The target is the Ig-like domain of mouse striated muscle-specific serine/threonine-protein kinase.

Target sequence: PPLEEAPAVLDKQDIVYVVEGQPACVTVTFNHVEAQVVWRSCRGALLEARTGVYELSQPDDDQYCLRICRVSRRDLGPLTCSARNRHGTKACSVTLE

Starting minibinder sequence: GPRIKIKVMEIEVHGKKLPVTAILNVSKKGRIRVNVNVEVEKGKWDQVQITFKDGEIKKILKWNPIFNDPELLKIVKKIAEEITEEYLKEN

Every structure and binding outcome here comes from computational prediction, and none has been measured.

## Reversing a loop charge

True or false: K28E costs the binder some of its predicted binding? False; it gains a great deal.

The binder's Lys28 sits in a loop whose backbone hydrogen-bonds to the target's Asp11 and Lys12. Glu28 keeps those bonds, rests against Lys12 and forms a salt bridge with it. Placing an opposite charge beside that lysine probably outweighs any repulsion from the target's nearby Asp14. This mutant becomes the incumbent, the design to build on and compare against.

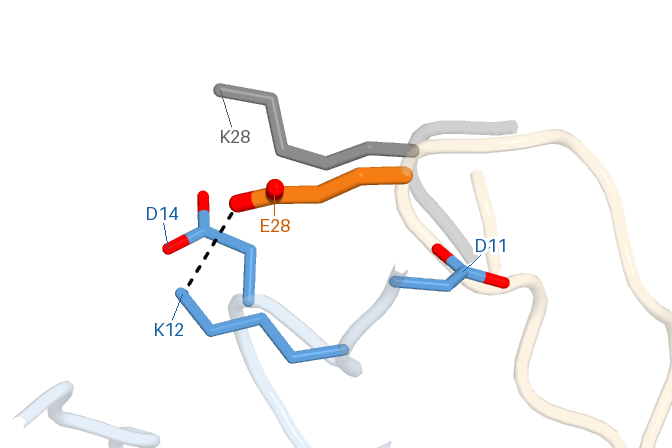
K28E beside target Asp11, Lys12 and Asp14, with the old side chain in gray, the new one in orange and target residues in blue. The close-ups each come from a single predicted structure, whose polar contacts are dashed; the description keeps to bonds found in a majority of the models.

## From tryptophan to aspartate

Is the W63D mutant's predicted binding stronger or weaker? Weaker.

The binder's loop residue Trp63 spreads across target Cys25, Glu55, Leu56, Ser57, Cys65 and Arg67. Aspartate makes a salt bridge with Arg67 but reaches none of the others. The charge pair apparently cannot replace a broad aromatic surface, and Trp63 stays.

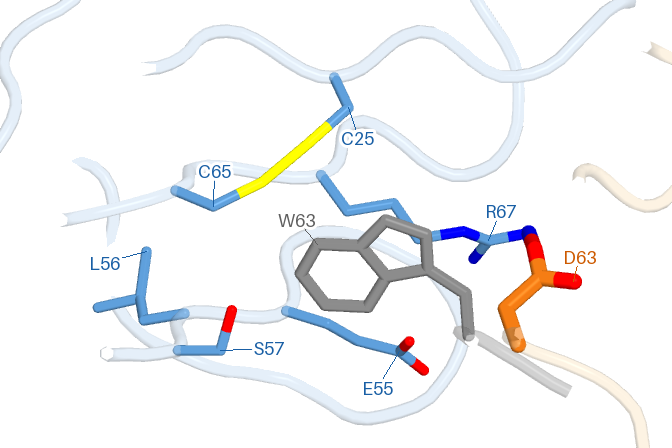
W63D with target Cys25, Glu55, Leu56, Ser57, Cys65 and Arg67.

## A ring on the second strand

Would you expect I23Y to loosen the binder's modelled hold? Yes, sharply.

The binder's Ile23 lies against target Tyr17. Tyrosine keeps that contact, reaches target Val19 and hydrogen-bonds to Gln22, so the local picture does not explain the drop. Farther away, binder Leu61 and Trp63 lose some contacts, hinting that the larger ring shifts how the binder sits. Ile23 remains.

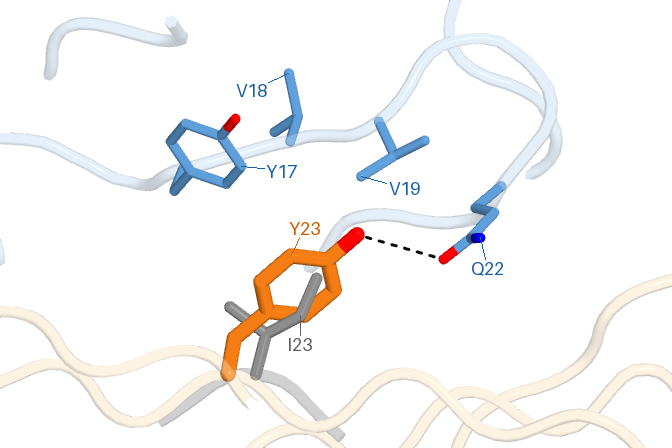
I23Y with target Tyr17, Val18, Val19 and Gln22.

## An acid on the third strand

Does N35D raise predicted binding? It doesn't; it lowers it.

The binder's Asn35 only grazes target Cys25, and aspartate finds no lasting contact. The neighboring binder residue Arg33 trades its packing against target Thr27 for a hydrogen bond to the Cys25 backbone. Perhaps the new charge pulls that arginine out of place. The change is dropped.

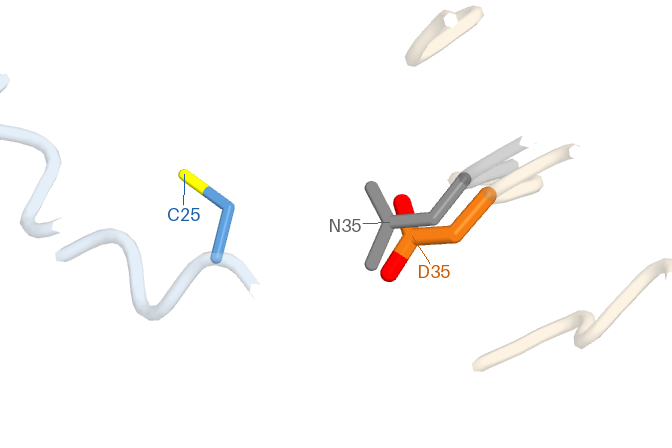
N35D near target Cys25.

## An acid at position 64

What does N64D do to predicted binding? It strengthens it.

The binder's loop residue Asn64 hydrogen-bonds to target Arg67. Aspartate, nearly identical in shape, turns that into a salt bridge. Unlike W63D, this pairs an acid with Arg67 while preserving the binder's tryptophan, which now also touches target Leu66. The new incumbent carries K28E and N64D.

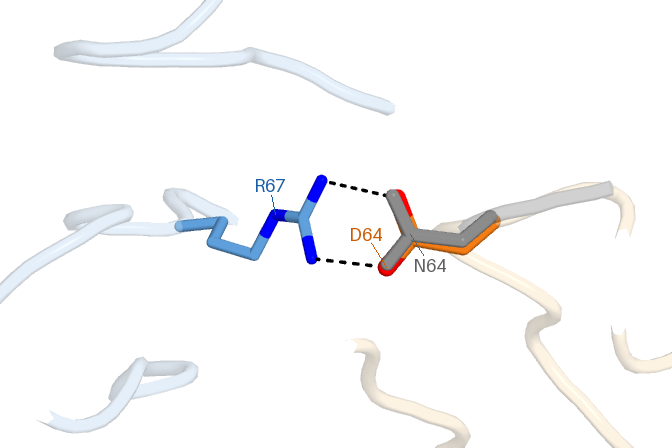
N64D beside target Arg67.

## A ring on the first strand

True or false: I4Y sacrifices some computed binding? False; binding is retained.

Both isoleucine and tyrosine at binder position 4 lean on target Tyr17. The larger side chain finds no additional partner, which may be why it offers no advantage. The incumbent stands.

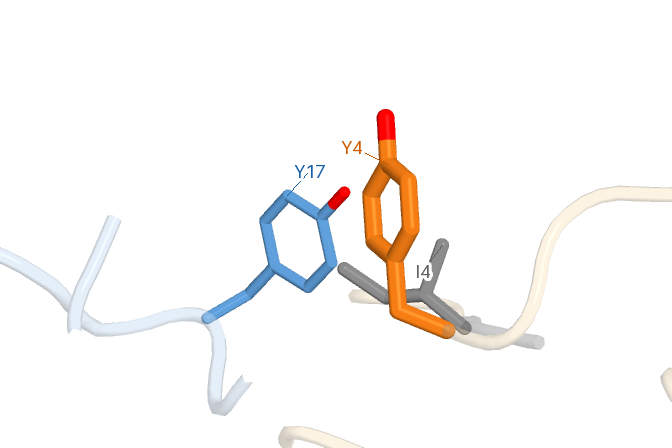
I4Y next to target Tyr17.

## One positive charge for another

Stronger or weaker: which describes predicted binding with K59R? Neither; it is about equal.

On the binder's fifth strand, Lys59 forms a salt bridge with target Asp60. Arginine preserves it, touches target Pro59 and hydrogen-bonds to Gln63. These additions bring no clear benefit, and the mutant is set aside.

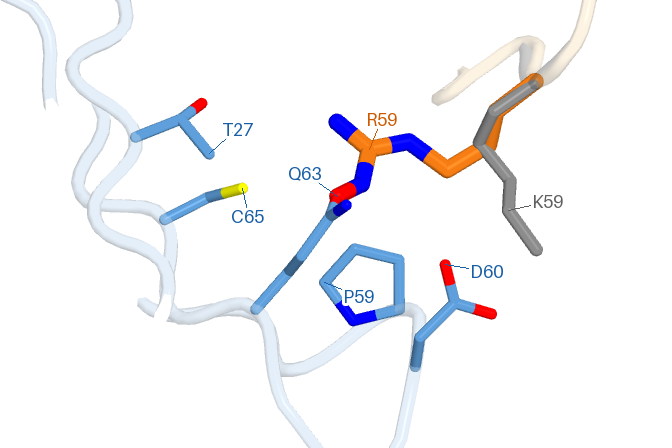
K59R with target Pro59, Asp60, Gln63 and their neighbors.

## Changes in loop, strand and helix

Would you expect K29E, R33Y, N35Y and I83L together to loosen the predicted hold? Yes, it loosens.

Binder Glu29 keeps the lysine's contacts with target Asp11 but puts two acids close together. Binder Tyr33 and Tyr35 gain hydrogen bonds to target Gln63 and Gln13, respectively, while helix position 83 stays out of contact. Meanwhile, binder Asn25 and Gln47 lose hydrogen bonds to the target's backbone. Repulsion or crowding could be responsible, but no single change can be blamed. None is kept.

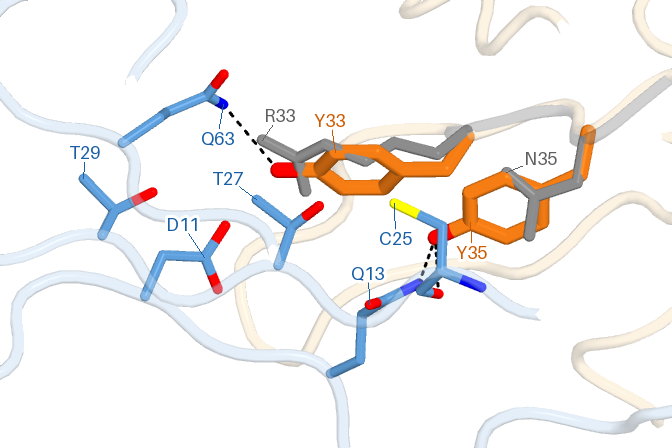
R33Y and N35Y with target Gln13, Cys25, Thr27, Gln63 and nearby residues.

## Tyrosine 33 on its own

Does R33Y alone raise predicted binding? It doesn't; binding is flat.

The binder's Arg33 rests on target Thr27. Tyrosine does too, while also touching target Gln13 and hydrogen-bonding to Gln63. The previous mutant's loss therefore seems to require at least one of its other changes. The incumbent is unchanged.

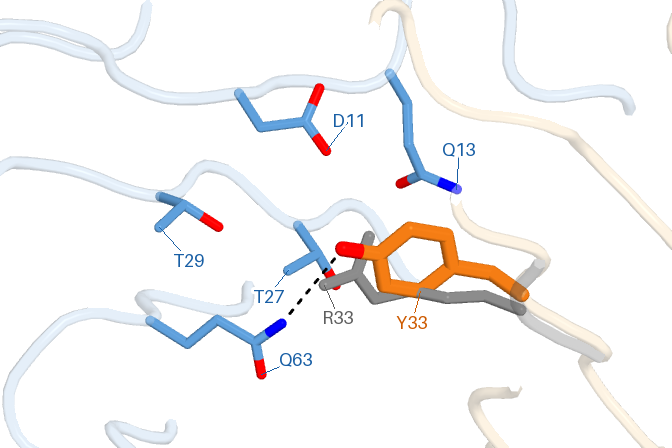
R33Y with target Asp11, Gln13, Thr27, Thr29 and Gln63.

## A shorter acid in the loop

What does E28D do to modelled binding? Nothing notable; it holds steady.

Binder Asp28 preserves the glutamate's backbone hydrogen bonds and its salt bridge with target Lys12, and adds a bond to the backbone of target Asp14. Charge appears to matter more here than side-chain length. Glu28 stays.

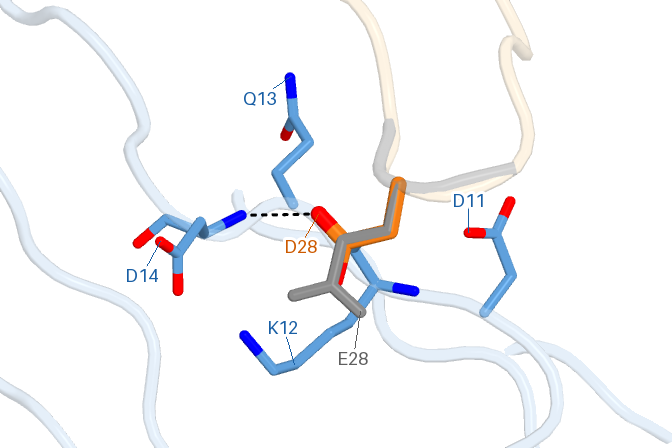
E28D with target Asp11, Lys12, Gln13 and Asp14.

## Two acids, a ring and an arginine

True or false: combining I4Y, K29E, Q49E and K59R costs predicted binding? False; it stays about level.

Binder Tyr4 and Arg59 make the same contacts they make as single changes. On the fourth strand, Q49E exchanges a hydrogen bond to target Thr27 for contact with Cys25, while binder Glu29 again sits near the like charge of target Asp11. Small gains and losses may be cancelling. The incumbent keeps its place.

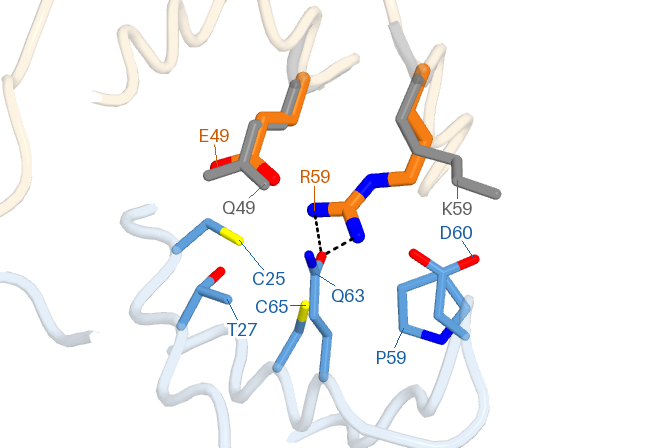
K59R and Q49E with target Cys25, Thr27, Pro59, Asp60, Gln63 and Cys65.

## Trimming position 4

Is predicted binding stronger or weaker with I4V? Neither; it is much the same.

Valine is one carbon smaller than the binder's Ile4 yet still reaches target Tyr17. Together with I4Y, this suggests the position accepts nonpolar surfaces of quite different sizes. Valine is not adopted.

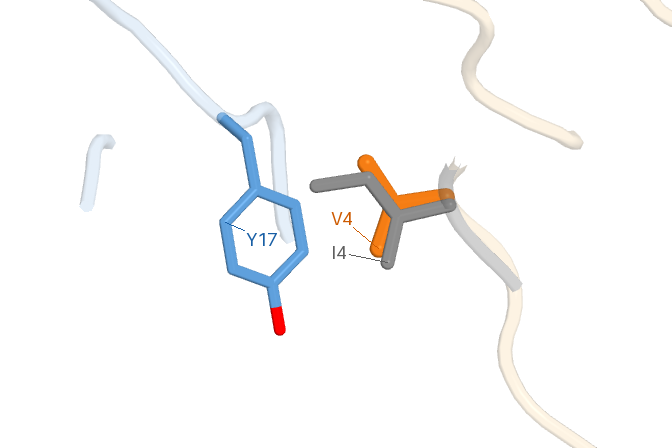
I4V next to target Tyr17.

## A set that includes proline

Would you expect I4V, E28P, K29R and T84Y to loosen the computed hold? Yes, by a wide margin.

Binder Pro28 touches target Asp14 but gives up the backbone bonds to Asp11 and Lys12, along with the salt bridge. Binder Arg29 loses its backbone bond to Asp11 and bonds to target Leu10 instead. Binder Val4 still meets target Tyr17, and position 84 remains off the interface. Proline, which has neither a backbone NH nor a charge, is the likeliest cause, though it is not tested alone. The whole set is discarded.

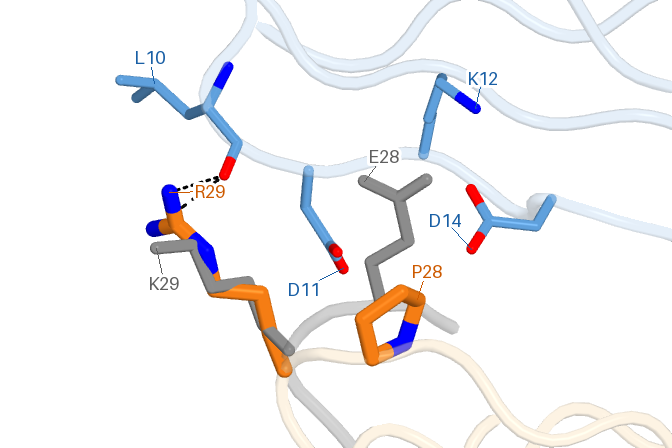
E28P and K29R with target Leu10, Asp11, Lys12 and Asp14.

## Serine at position 31

Does R31S improve predicted binding? No, it leaves it about where it was.

Arg31, on the binder's third strand, merely brushes target Asp11, and serine does the same. There seems to be little interaction to lose. The incumbent keeps its arginine.

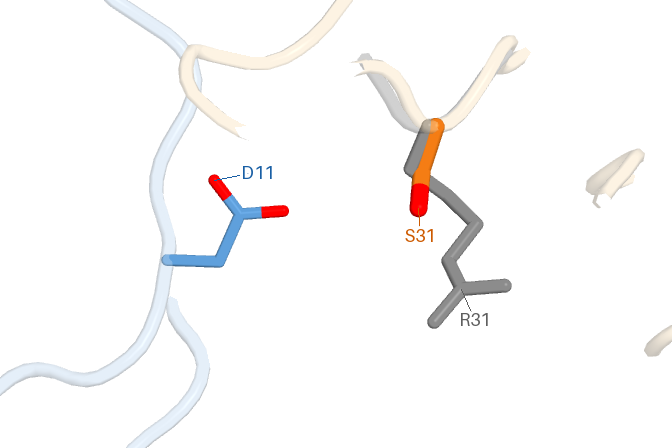
R31S near target Asp11.

## Glutamate at position 27

What does S27E do to predicted binding? It weakens it severely.

Ser27, at the end of the binder's second strand, hydrogen-bonds to target Asp11. Glutamate loses that bond and only skims target Gln13. Next door, binder Glu28 loses its backbone bonds to target Asp11 and Lys12. A long acid is probably a poor substitute for a small hydrogen-bond donor facing an aspartate, and it appears to dislodge the loop. Ser27 stays.

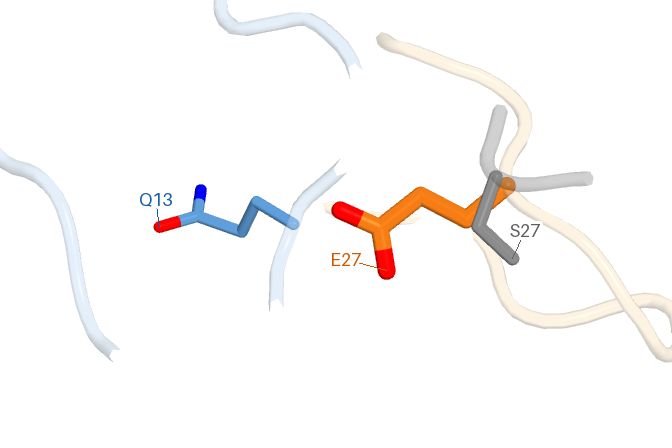
S27E near target Gln13, with the old binder overlaid on the new pose.

## Changes across four strands

True or false: I4Y, R33Y, Q49E and K59R together reduce predicted binding? False; binding improves.

Binder Tyr4 stays against target Tyr17, and binder Tyr33 adds target Gln13 and Gln63 to its Thr27 contact. Binder Glu49 touches target Cys25 in place of the bond to Thr27. Binder Arg59 meets target Pro59 and Gln63, though the Asp60 salt bridge is gone.

Three of these changes are neutral alone and Q49E is never isolated, so the credit belongs to the group, perhaps through small gains adding up. All four join K28E and N64D in the incumbent.

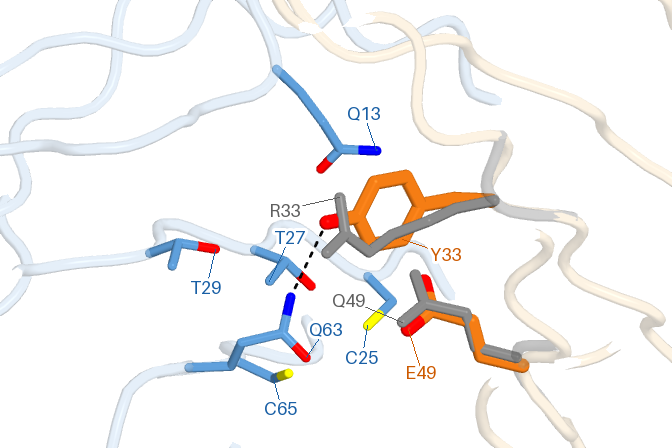
R33Y and Q49E with target Gln13, Cys25, Thr27, Thr29, Gln63 and Cys65.

## Leucine at position 31

Which word fits the R31L mutant's predicted binding, stronger or weaker? Neither; it roughly matches the incumbent.

The binder's Arg31 has only glancing contact with target Asp11 and Gln63, and leucine just reaches Asp11. As with serine, the position looks peripheral. The change is not carried forward.

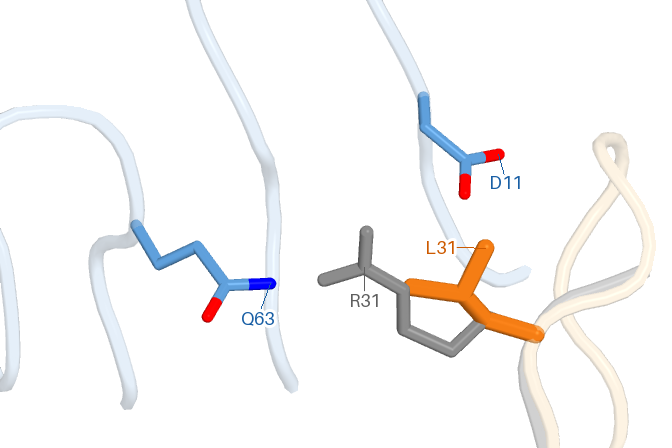
R31L with target Asp11 and Gln63.

## Rings in and rings out

Would you expect Y4L, K29Y, W45D and R59H to loosen the modelled hold? Yes, greatly.

Binder Leu4 and Tyr29 keep their respective target partners, Tyr17 and Asp11. On the fourth strand, binder Asp45 still meets target Gln22 and Pro23, but offers a small charged group where tryptophan offered a wide ring. Binder His59 loses hold of target Pro59 and Gln63, and the bond from binder Tyr33 to Gln63 disappears too. Positions 45 and 59 are plausible causes, although their effects cannot be separated from the rest. The mutant is rejected.

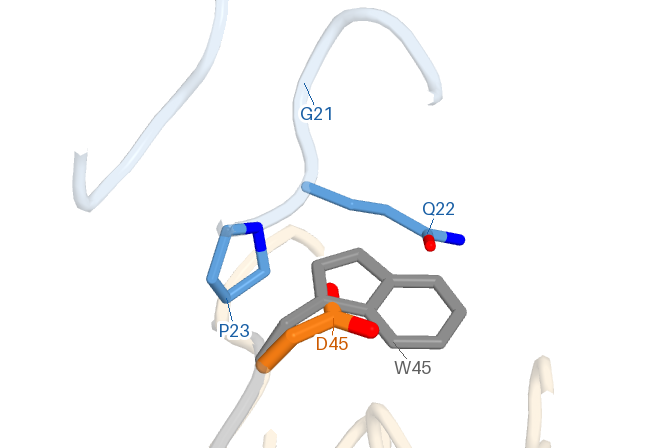
W45D with target Gly21, Gln22 and Pro23.

## What this target wants

The best design overall carries I4Y, K28E, R33Y, Q49E, K59R and N64D. It is predicted to bind far better than the start, with a confidently modelled interface.

Final sequence: GPRYKIKVMEIEVHGKKLPVTAILNVSEKGRIYVNVNVEVEKGKWDQVEITFKDGEIKRILKWDPIFNDPELLKIVKKIAEEITEEYLKEN

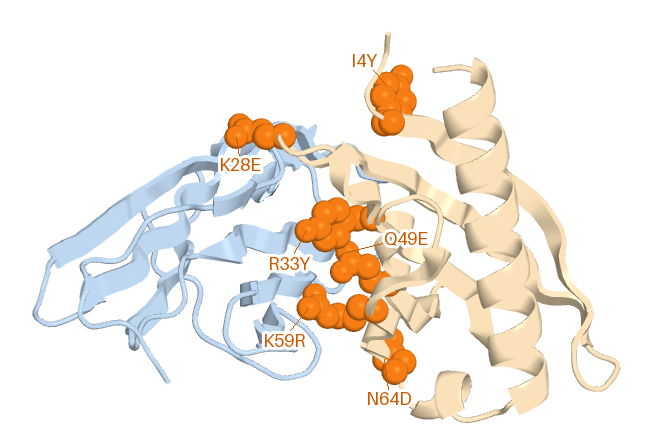
The final complex, with the target in pale blue, the binder in pale orange and side chains that differ from the start as orange spheres.

The predictions favor acids facing the target's positive charges: glutamate or aspartate at binder position 28 for target Lys12, and aspartate at 64 for target Arg67. They also favor a small hydrogen-bond donor, serine, at binder position 27, followed by a loop whose backbone can bond to target Asp11 and Lys12.

For packing, they favor the binder's broad Trp63 over the target patch around Cys25 and Cys65, a compact aliphatic residue at 23 and, less certainly, Trp45 against target Gln22 and Pro23. Binder Tyr4, Tyr33, Glu49 and Arg59 help as a set, while positions 4 and 31 tolerate variety.

The predictions argue against glutamate at binder position 27, tyrosine at 23, aspartate at 35 or 63, and probably proline at 28. On this target, a new charge appears to pay off when it meets an opposite one and leaves the surrounding packing and backbone bonds largely intact.